User: The target is the N-terminal domain-containing DsbD thiol:disulfide interchange protein from Deinococcus.

Target sequence: MIPALLLAATLGGAPSVPALTVSVRPPPGVGFNVRGPSLITVQAGTYRREFPLTGVPDPTYPDAFRAVRPLSVRLPARVRGPVTLHAHLFLCDRVSGVCTVQEHTRRVTLKAGTTVPVVLQLPAER

Starting nanobody, numbered sequentially: QVQLVESGGGLVQAGGSLRLSCAASRRTSGIIIMAWFRQAPGKEREFVAKIEVYSGGTTYGDSVKGRFTISRDKGKNTVYLQMDSLKPEDTAVYYCAASETLNLRGGLEPYDYWGQGTQVTVSS

Modelled complex:
């Protein structure tokens, strides 16, 4: 007899952790264009999925988010080992009012049972 | 590197309509604005319309508001200028331009790429 408790334990096992977290840190004075669809693409072999970034509003500057929230990425178990993160970011310098699109690529290796933290520190303009 | 090619210019009677197209030679993710400018003989180049290529937001010059419409084809690197209720004063060479910057404070962005222009002539 396989009791319902054993089946429930396998279904209700320890919560899975995200495969990675992605934090995007712009230079001071730079926010995210509210009209721009900033996103992170995760690619590994034939796997490809886009994850939109969630903005944090700035009531004193409504055209740009002051930040984006860290992204928690959950991936199918078959997606492991090396992955490529492609960031497509819509940025605004809140002092000058000048907005651009930036692309950044980062390669990371996923680790079983752990969350890989990724920090995209964006360079200051020269 | 990015080439802009205008098409659709020609001769049209006053009150008529014309549609200009501007194709970019390749899809570039850095271009945030595409725009139309025009220049009549003896005059300075004039802003006509711009579109934010990712958001679809549009801005028009005062002389063309309500008569001209800028639009884009999301699946192709092409923008259009629909020109209705044309006047002889609209006679000019029309230039497509593209920018990798958007200026939220107003004023003109620097435009990094320019087409060679297409002639529009509006007869009485």

Advisor: Every structure and effect on binding here is a computational prediction, not a measurement.

User: Is the mutant with binder Glu52 to Tyr and Thr101 to Gly a stronger binder?

Advisor: No, it is predicted to be far weaker. In the starting design, Glu52 in CDR2 forms a salt bridge with target Arg35, and Thr101 in CDR3 rests against target Val98. The mutant loses that charge and that side chain, and has no reliable pose. Either mutation could be responsible.

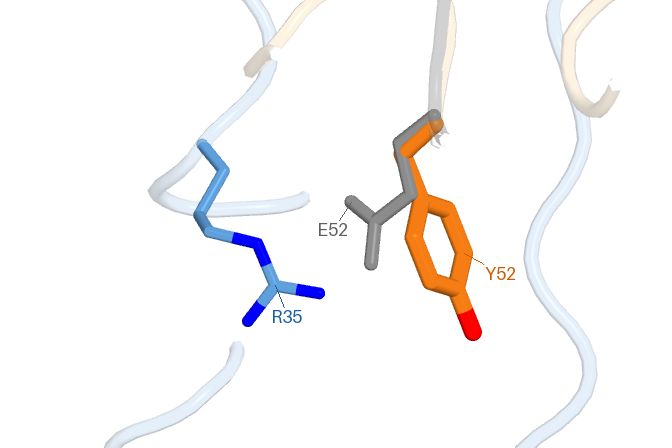
Glu52 to Tyr near target Arg35, overlaid on the earlier pose, with old side chains gray, new ones orange and target residues blue. Here and below, any dashes link polar atoms that lie close in one sampled model; the discussion ignores those that don't recur across predictions.

User: Should Leu102 to Phe with Leu104 to Phe be considered a gain-of-binding mutant?

Advisor: No, the predicted loss is large. These CDR3 leucines make backbone hydrogen bonds to target Cys99 and Gly97 respectively. Both lie against Cys99, and Leu104 also contacts target Asp63, Cys92 and Gly97. The mutant finds no convincing placement, perhaps because bulky rings disrupt this close backbone pairing.

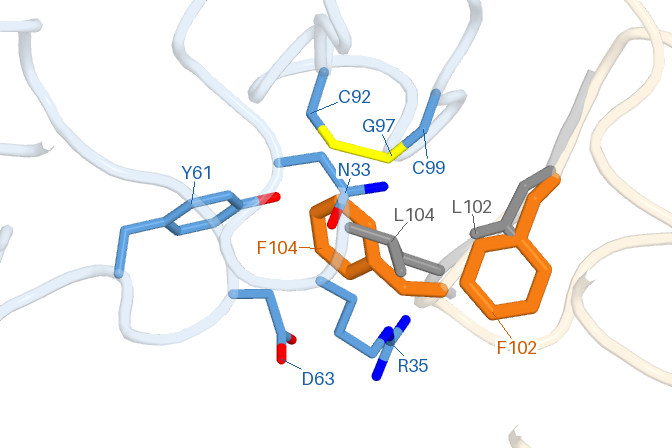
Leu102 to Phe and Leu104 to Phe, with target Asp63, Cys92, Gly97 and Cys99.

User: What would you anticipate from Ile32 to Leu?

Advisor: Essentially no change in predicted binding. In CDR1, Ile32 contacts target Val101, while leucine also reaches Phe90 and Thr100. Elsewhere, binder Arg105 loses contact with target Gly97. The starting design remains the incumbent.

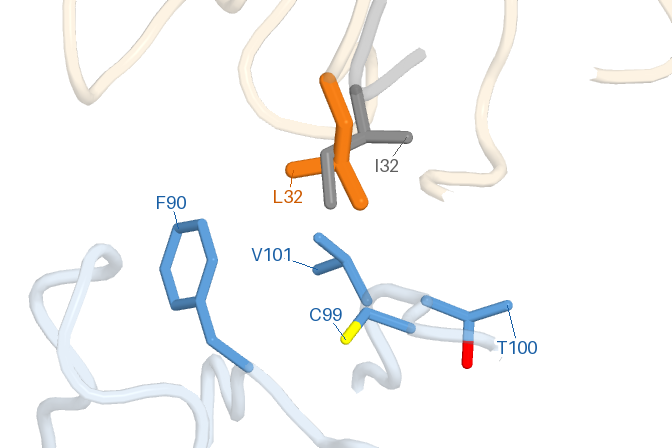
Ile32 to Leu, with target Phe90, Thr100 and Val101.

User: Rate Ile32 to Leu together with Asn103 to Pro.

Advisor: Harmful to predicted binding, most likely. Leu32 makes the same contacts as when it is neutral alone, which points to the proline. Position 103 only grazes the target with either residue, but binder Leu102 stops packing against target Cys99, and binder Arg105 loses contacts with target Val95 and Ser96. Proline may distort CDR3.

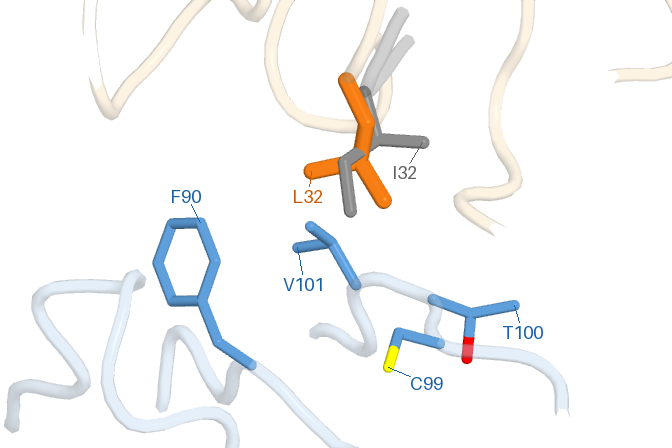
Ile32 to Leu in the double mutant, with target Phe90, Thr100 and Val101.

User: Does Leu102 to Thr give better affinity than the incumbent has?

Advisor: No, far poorer predicted affinity, with no dependable pose. Threonine is shorter, polar and branched near the backbone, so it probably cannot replace leucine's hydrophobic fit against target Cys99.

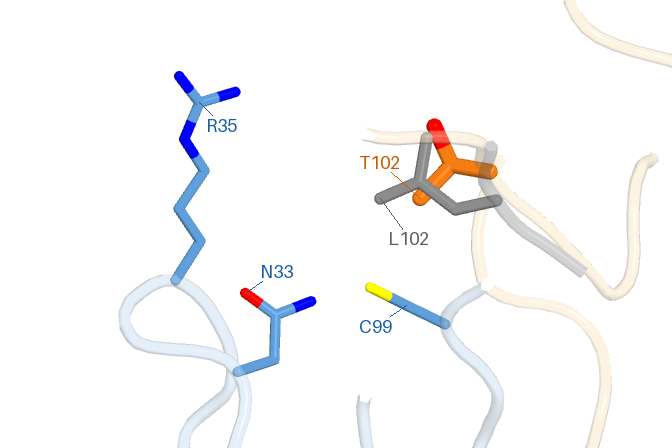
Leu102 to Thr, with target Asn33, Arg35 and Cys99.

User: Evaluate the effect of Leu102 to Ser.

Advisor: Predicted affinity drops sharply, and the placement is again uncertain. Serine is unbranched, so branching alone cannot explain both results. Both could in principle keep the backbone bond to target Cys99, suggesting that leucine's side chain helps hold the pairing together.

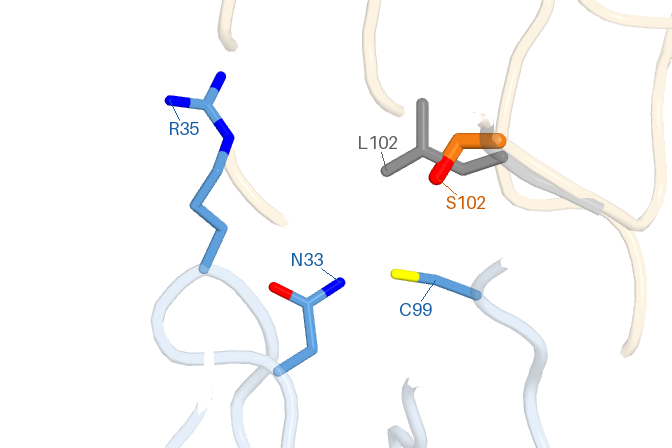
Leu102 to Ser, with target Asn33, Arg35 and Cys99.

User: Is the mutant with Gly30 to Arg and Ile32 to Leu a stronger binder?

Advisor: Yes, it is predicted to be stronger and becomes the incumbent. Gly30 in CDR1 has no steady contact, whereas arginine lies against target Val101 and Glu103, whose negative charge suits it. Leu32 again reaches target Phe90 and Thr100. Binder Ser29 gains a backbone hydrogen bond to target His88, while binder Arg105 leaves target Gly97. Since Leu32 alone is neutral, Arg30 probably drives the gain, though it may need the leucine.

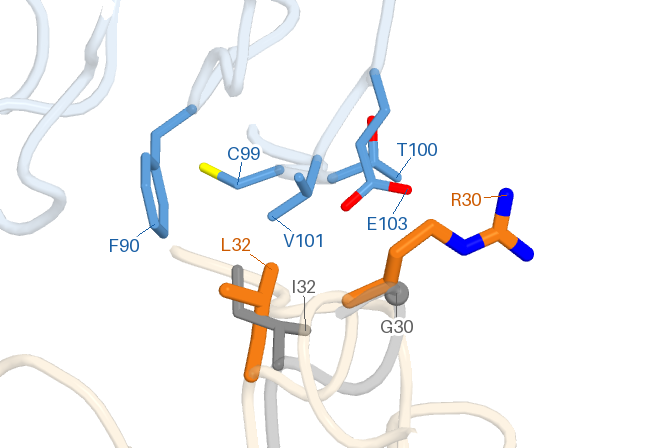
Gly30 to Arg and Ile32 to Leu, with target Phe90, Thr100, Val101 and Glu103.

User: Should Ser55 to Glu be considered a gain-of-binding mutation?

Advisor: No, it is predicted to be neutral. Both residues sit against target Arg35 from CDR2, and despite its complementary charge, glutamate forms no salt bridge. Ser55 stays.

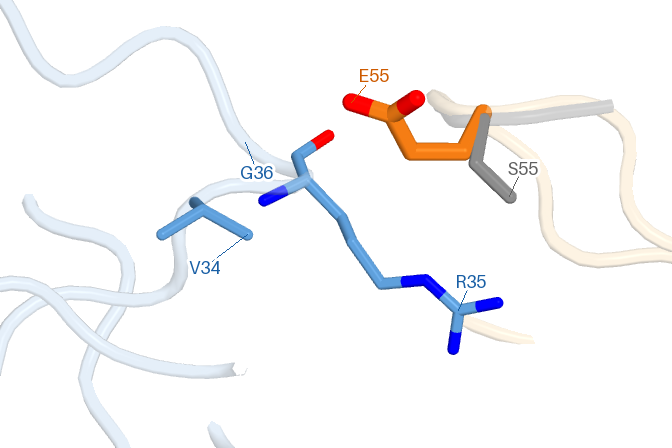
Ser55 to Glu, with target Val34, Arg35 and Gly36.

User: What would you anticipate from Thr101 to Ile with Asn103 to Arg?

Advisor: An improvement in predicted binding, making this the incumbent. Both CDR3 positions only brush the target before and after, 101 along Val98 to Thr100 and 103 near Gly97. Binder Arg105 gains a hydrogen bond to the backbone of target Arg94 and stops packing against Ser96. These contacts do not clearly explain the gain, and neither mutation can be credited alone.

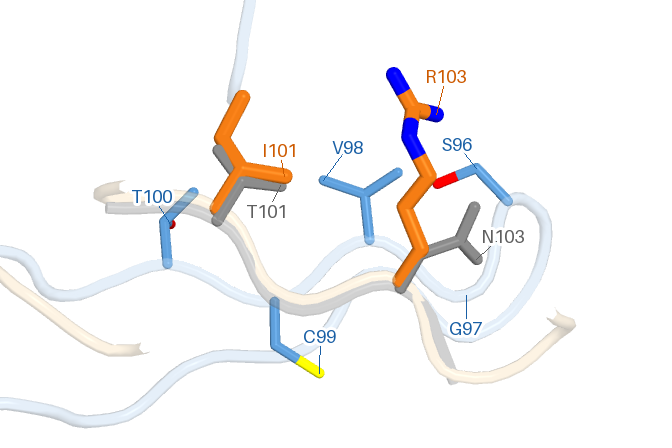
Thr101 to Ile and Asn103 to Arg, with target Ser96 through Thr100.

User: Rate Leu32 to Pro.

Advisor: Most likely harmful, by prediction. Proline keeps target Val101 but loses Phe90 and Thr100, probably because its compact ring lacks leucine's reach. Binder Ile101 gains contact with target Val98, while binder Arg105 loses its bond to target Arg94.

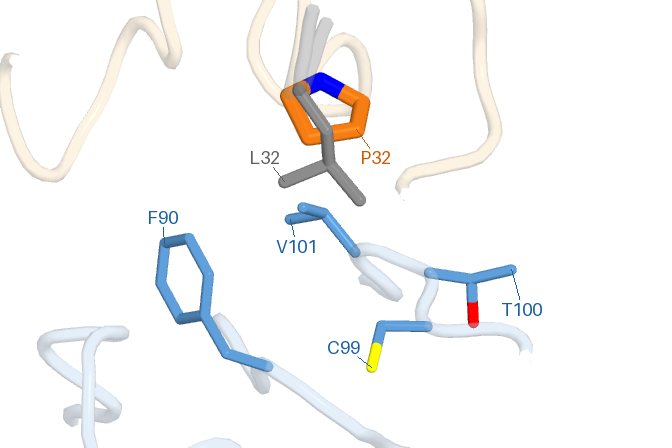
Leu32 to Pro, with target Phe90, Thr100 and Val101.

User: Does Tyr54 to Phe with Ser55 to Ile give better affinity than the incumbent has?

Advisor: No, predicted affinity is about equal, so neither is kept. Phe54 in CDR2 covers target Pro37, His88 and Phe90 just as tyrosine does, suggesting that the hydroxyl is dispensable. Ile55 keeps target Arg35 and adds Gly36, and binder Ile101 meets target Val98, without net benefit.

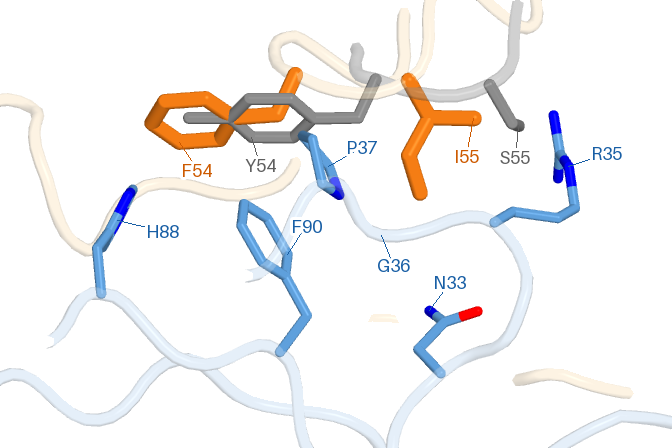
Tyr54 to Phe and Ser55 to Ile, with target Arg35, Gly36, Pro37, His88 and Phe90.

User: Evaluate the effect of Arg105 to Leu.

Advisor: There is no discernible effect on predicted affinity. This CDR3 arginine hydrogen-bonds to the backbone of target Arg94 and Val95, while leucine instead rests on Ser96 and Gly97 in the same loop. The two kinds of contact seem interchangeable, and Arg105 stays.

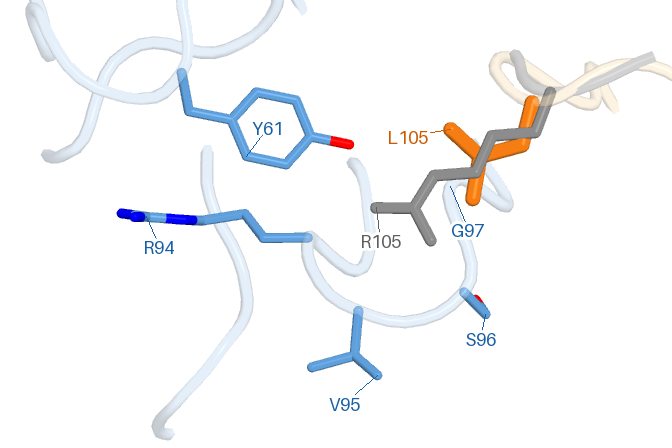
Arg105 to Leu, with target Arg94 through Gly97.

User: Is the Ser29 to Tyr mutant a stronger binder?

Advisor: Yes, it is predicted to be stronger, and it takes over as incumbent. Ser29 in CDR1 hydrogen-bonds to target His88 and Glu103. Tyrosine gives up those bonds but spreads over target Leu39, His88 and Phe90 and hydrogen-bonds to Glu50. A large ring with a polar tip appears to suit this partly hydrophobic strand surface.

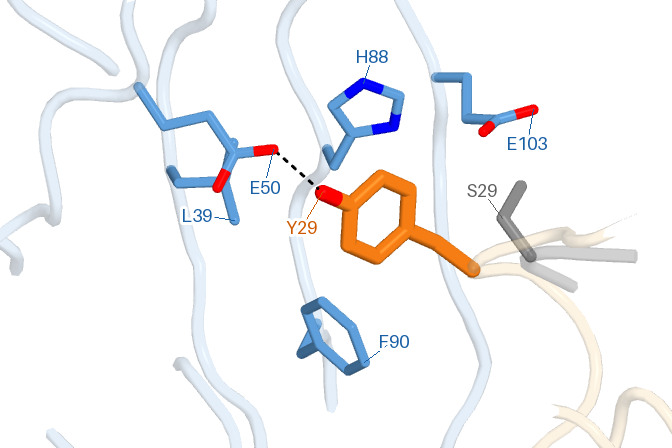
Ser29 to Tyr, with target Leu39, Glu50, His88, Phe90 and Glu103.

User: Should Tyr29 to Ala be considered a gain-of-binding mutation?

Advisor: No, it is predicted to lose binding. Alanine only skims target His88, Val101 and Glu103, giving up the ring's packing and the bond to Glu50. Binder Arg30 also stops packing against target Glu103. This supports the value of tyrosine's reach.

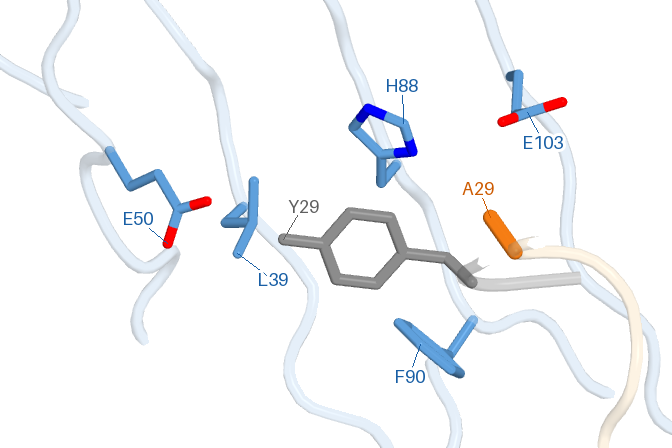
Tyr29 to Ala, with target Leu39, Glu50, His88, Phe90 and Glu103.

User: What would you anticipate from Leu32 to Ile?

Advisor: A decline in predicted binding. Leucine sits against target Phe90, Thr100 and Val101, while isoleucine makes only glancing contacts. Binder Tyr29 loses target Leu39 and Glu50, and binder Arg30 loses its salt bridge to target Glu103. The two isomers are about equal in the starting design, so leucine's shape may matter mainly for seating these newer neighbors.

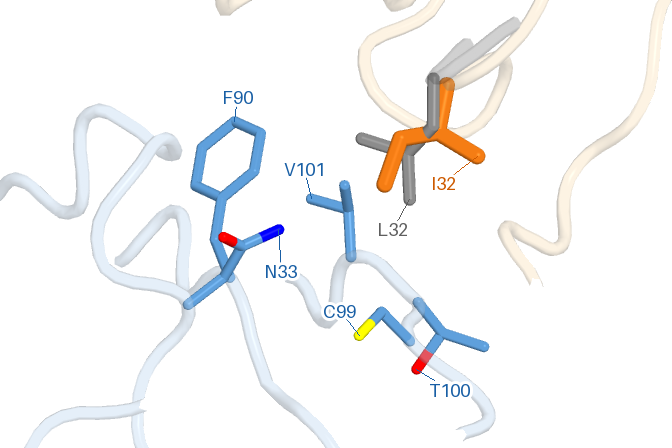
Leu32 to Ile, with target Asn33, Phe90, Thr100 and Val101.

User: Rate Tyr54 to Leu.

Advisor: Harmful to predicted binding, most likely. Leucine keeps target Phe90 but trades Pro37 for Arg35 and Gly36. Binder Tyr29 again loses target Leu39 and Glu50, and binder Arg30 stops packing against target Glu103. Since the mutant carrying Phe54 holds up, an aromatic ring here probably helps position CDR1 as well.

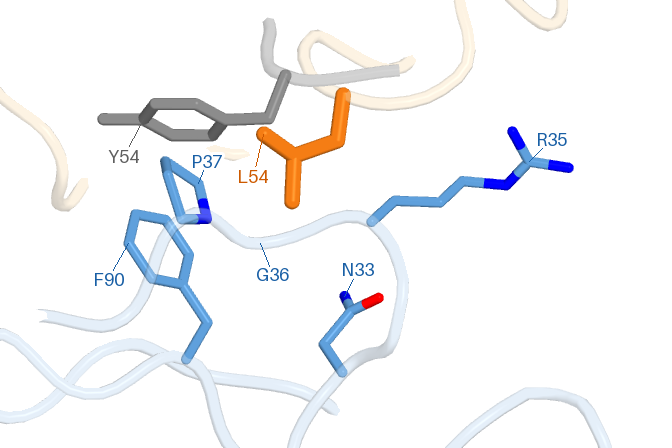
Tyr54 to Leu, with target Arg35, Gly36, Pro37 and Phe90.

User: Does Arg105 to Lys give better affinity than the incumbent has?

Advisor: No, predicted affinity is about the same. Arginine now hydrogen-bonds to the backbone of target Val95 and Ser96. Lysine keeps the first bond and still rests on Ser96, so the second seems to matter little. The incumbent stands.

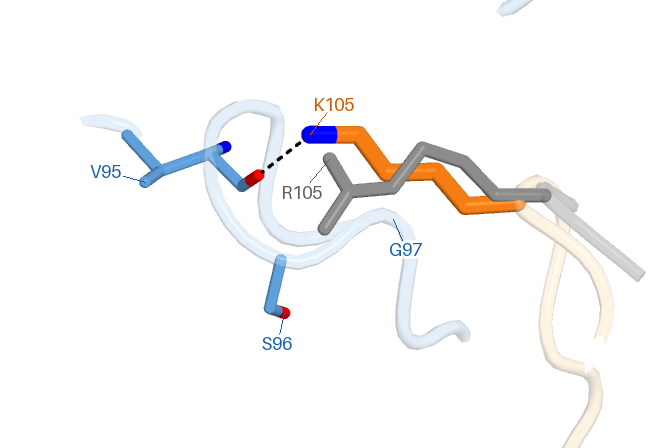
Arg105 to Lys, with target Val95, Ser96 and Gly97.

User: Which design is best overall, and what does this target want from a binder?

Advisor: The best carries Ser29 to Tyr, Gly30 to Arg, Ile32 to Leu, Thr101 to Ile and Asn103 to Arg. It is predicted to bind far better than the start, with a confidently modelled interface.

Final sequence: QVQLVESGGGLVQAGGSLRLSCAASRRTYRILIMAWFRQAPGKEREFVAKIEVYSGGTTYGDSVKGRFTISRDKGKNTVYLQMDSLKPEDTAVYYCAASEILRLRGGLEPYDYWGQGTQVTVSS

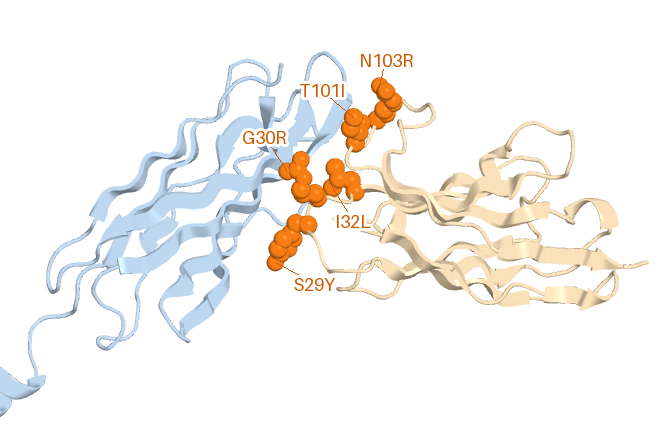
The final complex, with the target pale blue, the binder pale orange and side chains that differ from the start as orange spheres.

The predictions favor a CDR3 whose backbone pairs with target Gly97 and Cys99, with leucine at binder 102 and probably at 104, which is only changed alongside 102. In CDR1 they favor Tyr29 across target Leu39, His88 and Phe90 and bonded to Glu50, Arg30 paired with target Glu103, and Leu32 against target Phe90, Thr100 and Val101. Binder 54 prefers an aromatic ring against target Pro37 and Phe90. Ile101 and Arg103 help as a pair for unclear reasons, while binder 55 and 105 tolerate varied side chains.

The predictions disfavor small polar residues at binder 102, phenylalanines at both 102 and 104, and Tyr52 combined with Gly101. They also argue against proline at 32 and probably 103, alanine at 29, leucine at 54, and isoleucine at 32 once Tyr29 and Arg30 are in place.